The target is a DUF4242 domain-containing protein: MPKFVIEREIPGAGALSERDLKAIAQKSCRVLNQLGPQVQWLHSHVTGDRIYCLYIAPDEAAVLEHARQGGFPANRVSQVLSTIDPTTAE

The starting binder is a nanobody, numbered sequentially along its chain: EVQLVESGGRLVRTGGSLRLSCAASGRTDNVLLMGWFRQAPGKEREVVAAINVRDPNTWHADFVKGRFTISRDNAKNTVYLQMNSLKPEDTAVYYCAAATLTGTYFGYAYWGQGTQVTVSS

The predicted pose of the binder on its target:
């Protein structure tokens, strides 16, 4: 099943504490459980003003519908075509 | 269920200063960040600054660093934007927004109606 990177513009995301991030993650898990199994959250990277989320979904339309049902649009959705890391050089 | 009311926007001269206020009311217990955004006529809305409502952490866009400072009054659910060294390009409607956990996902779900800042030459 394909993976997608979702960019969300959240000014001040880097100012969130560990306690805040835990609460956000708990809410995200509850919402995903309610919306069904088609879209699965893997992890997110939080920067100063953006959150980059990695999801598994059948297609981009499923990701966009999930974002719409979730209450705000994704700023950008990109399908992951390849992943590389230092072991790729081996 | 969060209400945001901005105030303080007015006409000022280039080089002047202005402080904007944003009062939050309603179910504010799940608000984690408050931010200032601005939109000039015919342009896309852009982020100015954001503040954590429980900790002293702030974030400012590069184009306002050194000139604008976001702050909050710990006692009053009020966030401020101090704007110094104002330029004509700062002319815009300034919006306050709150990022909450009360919606389906974390994000800026609540917005004020805006306050107009006009900087004359």
């Amino acid at each position: 099943m394909p993976k997608f990177v979702i960019e969300r513009e959240i000014p001040g995301a880097g100012a969130l504490s560990e306690r805040d991030l835990k609460a956000i993650a708990q809410k995200s898990c509850r919402v995903l459980n309610q919306l069904g199994p088609q879209v699965q959250w893997l992890h997110s990277h939080v920067t100063g003003d953006r959150i980059y989320c990695l999801y598994i979904a059948p297609d981009e339309a499923a990701v966009l519908e999930h974002a719409r049902q979730g209450g705000f649009p994704a700023n950008r959705v990109s399908q992951v075509l390849s992943t590389i890391d230092p072991t790729t050089a081996e | 269920e969060v209400q945001l009311v901005e105030s303080g926007g007015r006409l000022v001269r280039t080089g002047g200063s202005l402080r904007l206020s944003c009062a939050a009311s309603g179910r504010t217990d799940n608000v984690l960040l408050m931010g200032w955004f601005r939109q000039a006529p015919g342009k896309e809305r852009e982020v100015v600054a954001a503040i954590n409502v429980r900790d002293p952490n702030t974030w400012h866009a590069d184009f306002v660093k050194g000139r604008f400072t976001i702050s909050r009054d710990n006692a009053k659910n009020t966030v401020y934007l101090q704007m110094n060294s104002l330029k004509p390009e700062d002319t815009a409607v300034y919006y306050c927004a709150a990022a909450t956990l009360t919606g389906t996902y974390f994000g800026y779900a609540y917005w004020g109606q805006g306050t107009q800042v006009t900087v004359s030459s």

Every structure and binding outcome described here is a computational prediction, not a measurement.

What happens when the binder's CDR3 loop takes Leu101Phe and Gly103Ile? Leu101 rests against target Ala23, Ile24 and Lys27, and both binder residues hydrogen-bond to Lys27 through their backbones. Predicted affinity is lower, so the starting design remains the baseline. Phe101 keeps the same neighbors and Ile103 grazes Lys27, but both hydrogen bonds disappear. Added bulk at either position may displace the loop.

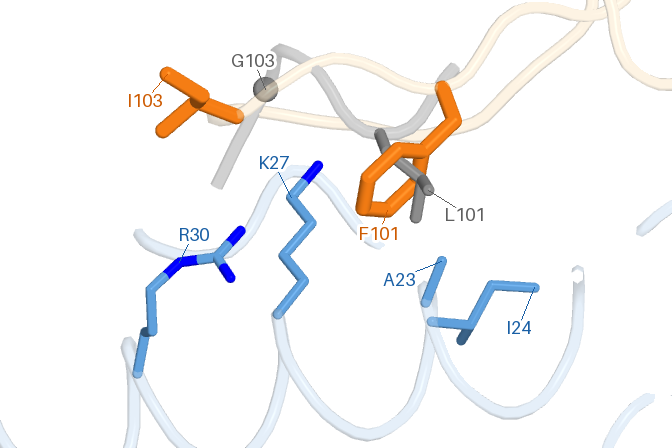
Leu101Phe and Gly103Ile near target Ala23, Ile24, Lys27 and Arg30, with old side chains gray, new ones orange and target residues blue. Throughout, dashed lines are the polar contacts of just the one model drawn; some don't hold up in repeat predictions, and the text doesn't count them.

How does Phe106Glu fare? This CDR3 ring lies against target Ile10, Leu16 and Ile24. The swap is predicted to be harmful. Glu106 makes only a backbone hydrogen bond with target Gly71, and its charge probably suits the hydrophobic patch poorly.

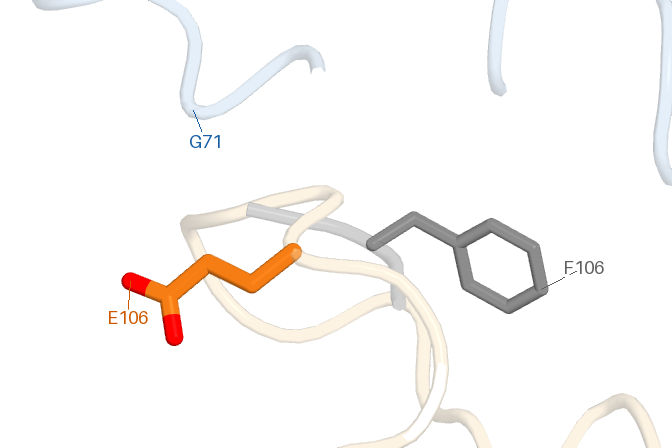
Phe106Glu beside target Gly71, with the old binder overlaid on the new pose.

What does Ala109Lys do? Ala109, in CDR3, has no lasting contact with the target. Predicted affinity is higher, and this variant becomes the baseline. Lys109 finds no steady partner either. Elsewhere, binder Ala50 meets target Gly12, and the backbones of Thr102 and Tyr105 bond to target Lys27 in place of Gly103. The effect may be indirect, as the contacts offer no clear cause.

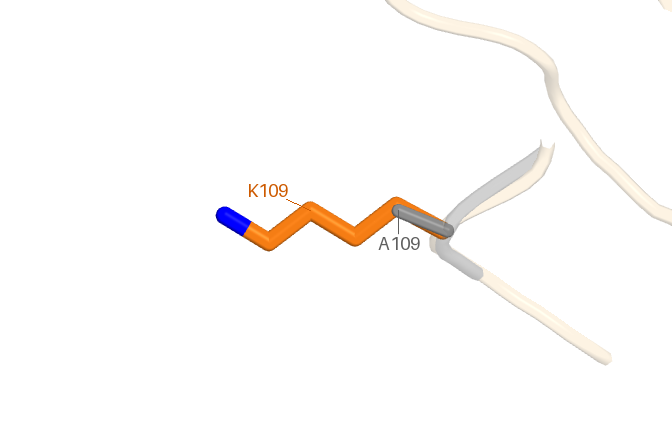
Ala109Lys, with the old binder overlaid on the new pose and no target residue near enough to draw.

What comes of Phe106Leu? In the baseline, Phe106 touches target Ile10, Ile24 and Phe72 and shares a backbone hydrogen bond with Gly71. Predicted affinity is lower. Leu106 reaches just Ile10 and Leu16 and lacks that bond, suggesting that the site needs the ring's size and shape as well as its hydrophobicity.

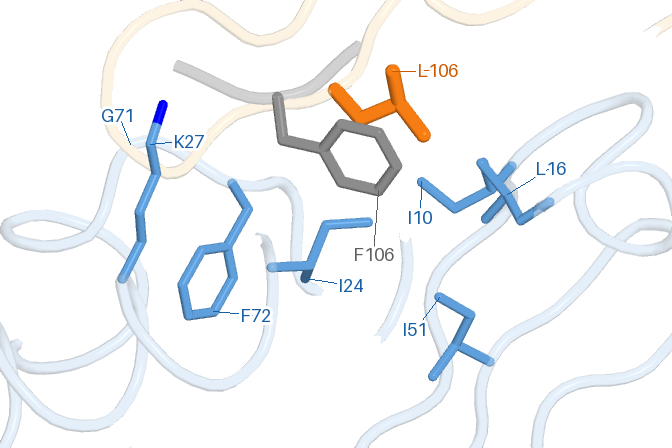
Phe106Leu among target Ile10, Leu16, Ile24, Gly71 and Phe72.

How do Asn52Arg and Thr58Tyr work together in CDR2? Asn52 hydrogen-bonds to target Asp20 and the backbone of Ala15, while Thr58 only brushes Ala15. The pair is predicted to be very harmful. Arg52 keeps the Ala15 bond and stretches along Leu16 and Ser17 but loses the bond to Asp20, and Tyr58 stays peripheral. Arginine may be too long here, though the trial does not separate the swaps.

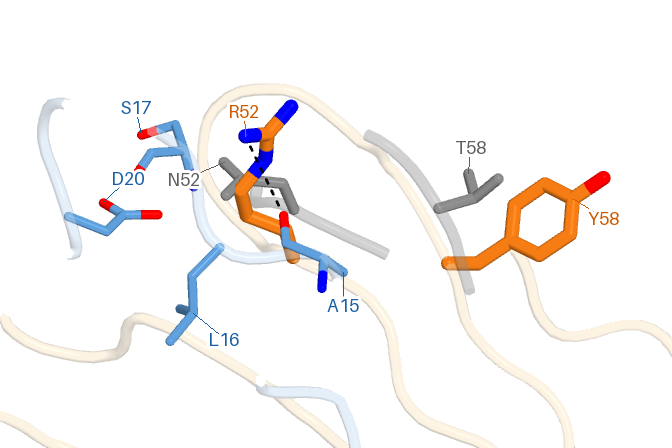
Asn52Arg and Thr58Tyr with target Ala15, Leu16, Ser17 and Asp20.

What about Leu33Ile with Tyr108Thr? Leu33 in CDR1 touches target Ala15 and Leu16, and Tyr108 in CDR3 leans on target Pro11 and hydrogen-bonds to its backbone. Predicted affinity is far lower. Ile33 keeps its neighbors and adds Gly12, whereas Thr108 and framework Val47 both lose hold of Pro11. Removing the tyrosine is the likelier cause, although neither swap is tested alone.

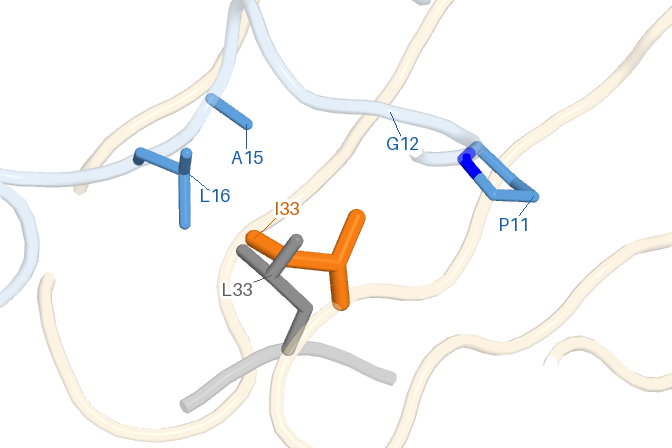
Leu33Ile beside target Pro11, Gly12, Ala15 and Leu16.

Does Leu32Asp make a difference? Leu32, in CDR1, sits against target Leu16 and Asp20. The swap is predicted to be harmless but brings no clear gain, so the baseline stands. Asp32 puts a negative charge near Asp20, while binder Arg54 gains a salt bridge to that same residue, perhaps offsetting the repulsion.

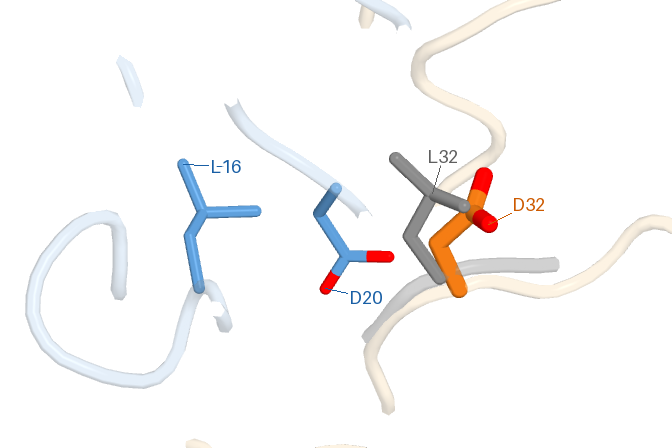
Leu32Asp next to target Leu16 and Asp20.

What follows from Tyr105Leu? This CDR3 tyrosine uses its backbone to hydrogen-bond with target Lys27 and Gly70. Predicted affinity is much lower. Leu105 touches target Arg8 and Gly70 but makes neither bond. The tyrosine side chain may hold the loop in the shape those bonds require.

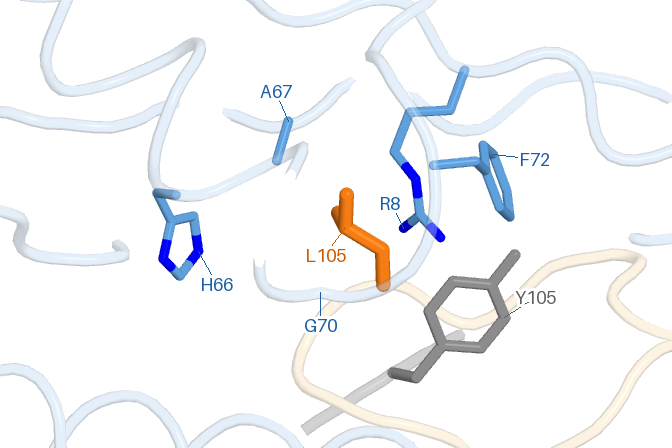
Tyr105Leu near target Arg8, His66, Gly70 and Phe72, with the old binder overlaid on the new pose.

How does the binder respond to Leu32Glu and Asp55Glu? Leu32 contacts target Leu16 and Asp20. Asp55, in CDR2, also lies near Asp20, with a hydrogen bond to target Ser17 and a salt bridge to Arg19. Predicted affinity is about the same, and neither swap is kept. Glu32 sits near the like-charged Asp20, and Glu55 merely touches Ser17. New contacts elsewhere, such as binder Trp59 with target Ala15, may compensate.

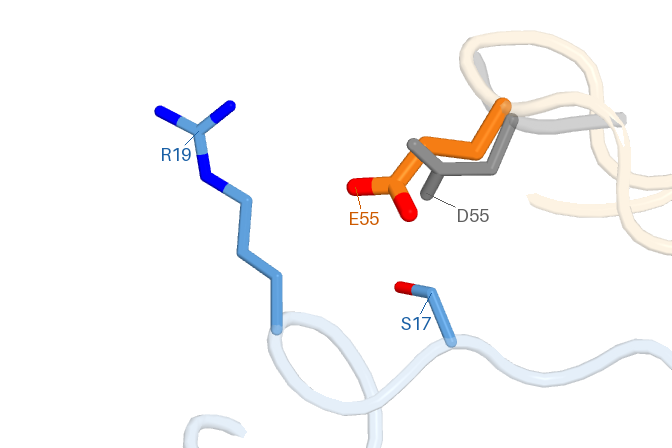
Asp55Glu with target Ser17 and Arg19.

What is the effect of Arg54Gly plus Thr104Ser? Arg54 in CDR2 lies against target Arg19 despite their like charges, and Thr104 in CDR3 skims target Lys27 and Gln69 through Gly71. Together the swaps are predicted to be harmful. Gly54 has no steady partner, Ser104 remains marginal, and binder Asp55 lets go of target Ser17. Glycine may loosen CDR2, but either swap could be responsible.

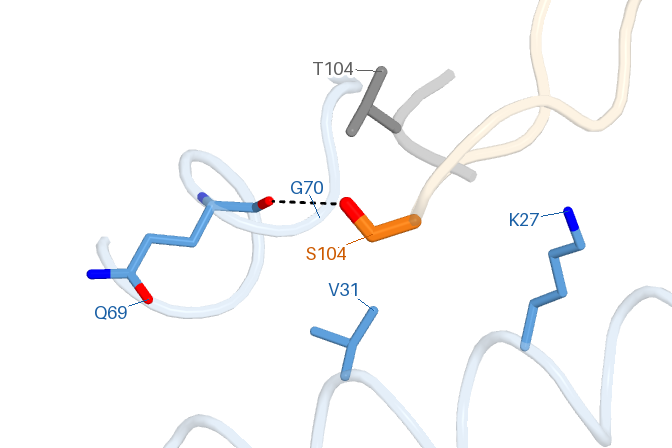
Thr104Ser near target Lys27, Val31, Gln69 and Gly70.

Where does Phe106Tyr lead? Phe106 nestles among target Ile10, Ile24 and Phe72, with a backbone bond to Gly71. With tyrosine, predicted affinity is lower. The bond survives, but of those three neighbors only Ile10 remains. The added hydroxyl probably fits poorly in this nonpolar spot.

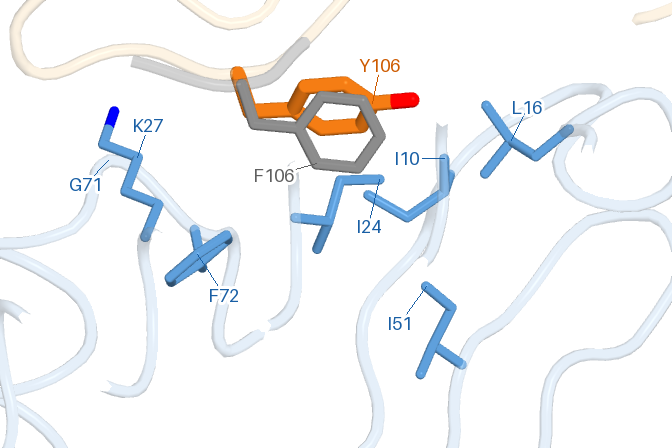
Phe106Tyr among target Ile10, Ile24, Gly71 and Phe72.

How does Gly103Glu compare with the baseline? Gly103 makes only glancing contact with target Lys27. The swap is predicted to be helpful and joins Lys109 in the baseline. Glu103 forms a salt bridge with Arg30 on a target helix, and this new charge pairing is the likely reason.

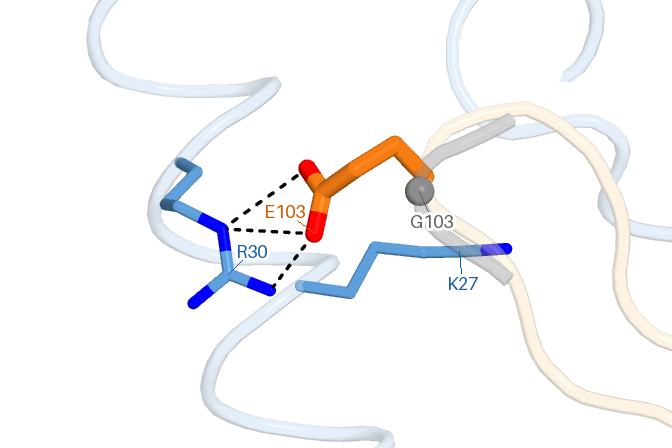
Gly103Glu with target Lys27 and Arg30.

What happens with Met34Ile and Ala99Leu? Neither Met34 in CDR1 nor Ala99 in CDR3 touches the target consistently. Predicted affinity is higher, and both swaps are carried forward. Ile34 stays out of contact, but Leu99 reaches target Ile10, and binder Leu32 picks up target Ile24. Fuller coverage of the hydrophobic patch is a plausible explanation, though Ile34 could contribute indirectly.

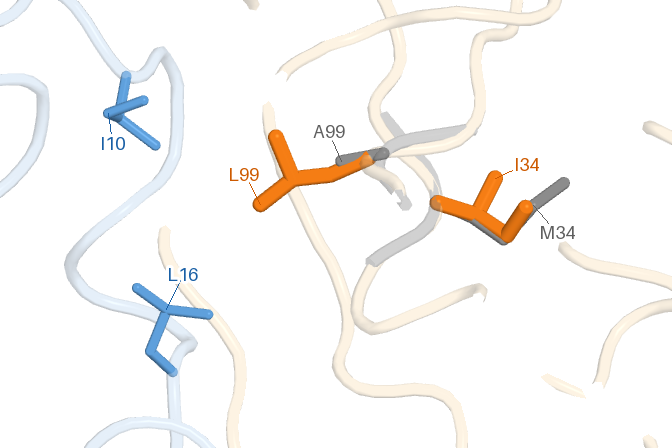
Ala99Leu and Met34Ile with target Ile10 and Leu16.

How do Glu103Asp and Tyr105Trp fare? Glu103 pairs with target Arg30, while the Tyr105 backbone bonds to target Lys27 and Gly70. The combination is predicted to be strongly harmful. Asp103 loses the salt bridge. Trp105 gives up both backbone bonds, instead touching target Arg8, Ile24, Ile51, Cys53 and Phe72 and hydrogen-bonding to Ser28, while binder Phe106 leaves Ile10. The larger ring may reposition CDR3 and the shorter acid may fall short of Arg30, but their separate costs are unknown.

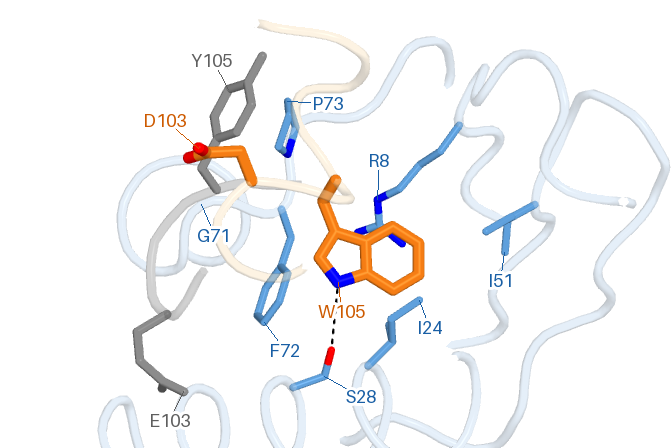
Tyr105Trp and Glu103Asp with target Arg8, Ile24, Ser28, Ile51 and Phe72, with the old binder overlaid on the new pose.

Does Thr58Ser matter? Thr58, in CDR2, lightly brushes target Gly14 and Ala15. Predicted affinity is essentially unchanged, and the baseline keeps threonine. Ser58 makes the same faint contacts, so the missing methyl group probably contributes little.

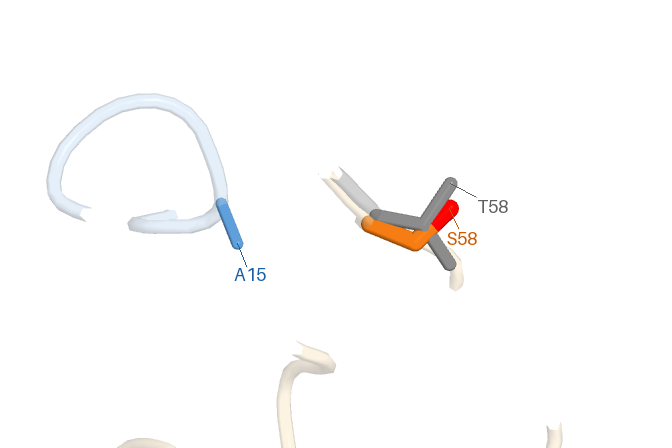
Thr58Ser beside target Ala15.

What does Asn52Val change? Asn52 links CDR2 to target Asp20 and the Ala15 backbone by hydrogen bonds. This swap is predicted to be harmful. Val52 rests on Ala15, but its nonpolar side chain can make neither bond. Binder Asn57 takes over the bond to Ala15, apparently without making up the loss.

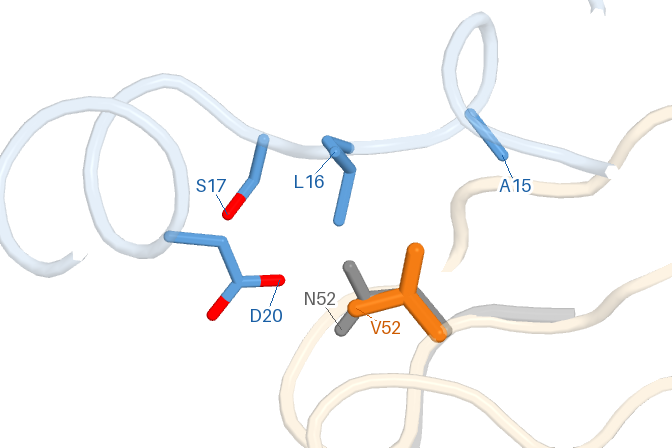
Asn52Val near target Ala15, Leu16, Ser17 and Asp20.

Which design comes out best overall? It carries Met34Ile, Ala99Leu, Gly103Glu and Ala109Lys. Its interface is modelled with confidence, and its predicted affinity is far higher than that of the starting design.

Its sequence is: EVQLVESGGRLVRTGGSLRLSCAASGRTDNVLLIGWFRQAPGKEREVVAAINVRDPNTWHADFVKGRFTISRDNAKNTVYLQMNSLKPEDTAVYYCAALTLTETYFGYKYWGQGTQVTVSS

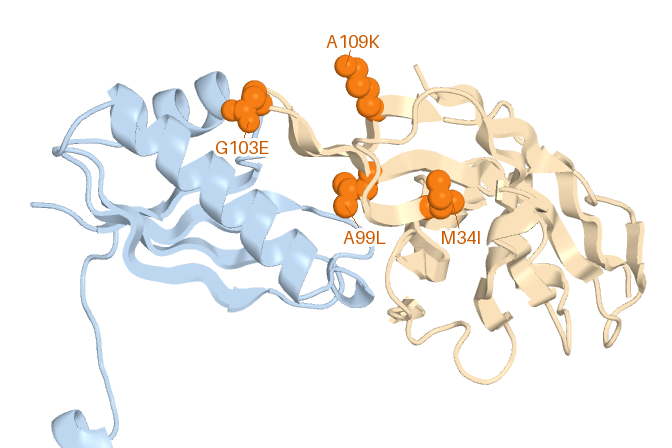
The whole final complex, with the target pale blue, the binder pale orange and side chains that differ from the start as orange spheres.

What does this target want from a binder? The predictions favor hydrophobic CDR3 side chains over target Ile10, Ile24 and Phe72, supplied by Phe106 with Leu99 and Leu101. They favor tyrosine at 105, whose backbone bonds to target Lys27 and Gly70, and probably at 108, against target Pro11. The preferred polar partners are asparagine at 52, for target Ala15 and Asp20, and glutamate at 103, for target Arg30. Lysine is favored over alanine at 109 without any steady contact. Binder position 32 tolerates an acid, and 58 accepts serine.

The predictions disfavor a charged, smaller or hydroxyl-bearing replacement for Phe106, leucine at 105 and valine at 52. Paired swaps suggest, less firmly, avoiding bulkier hydrophobic residues at 101 and 103, tryptophan at 105, arginine at 52 and glycine at 54. Added contacts seem to help most when they leave the existing hydrogen bonds and the seating of Phe106 intact.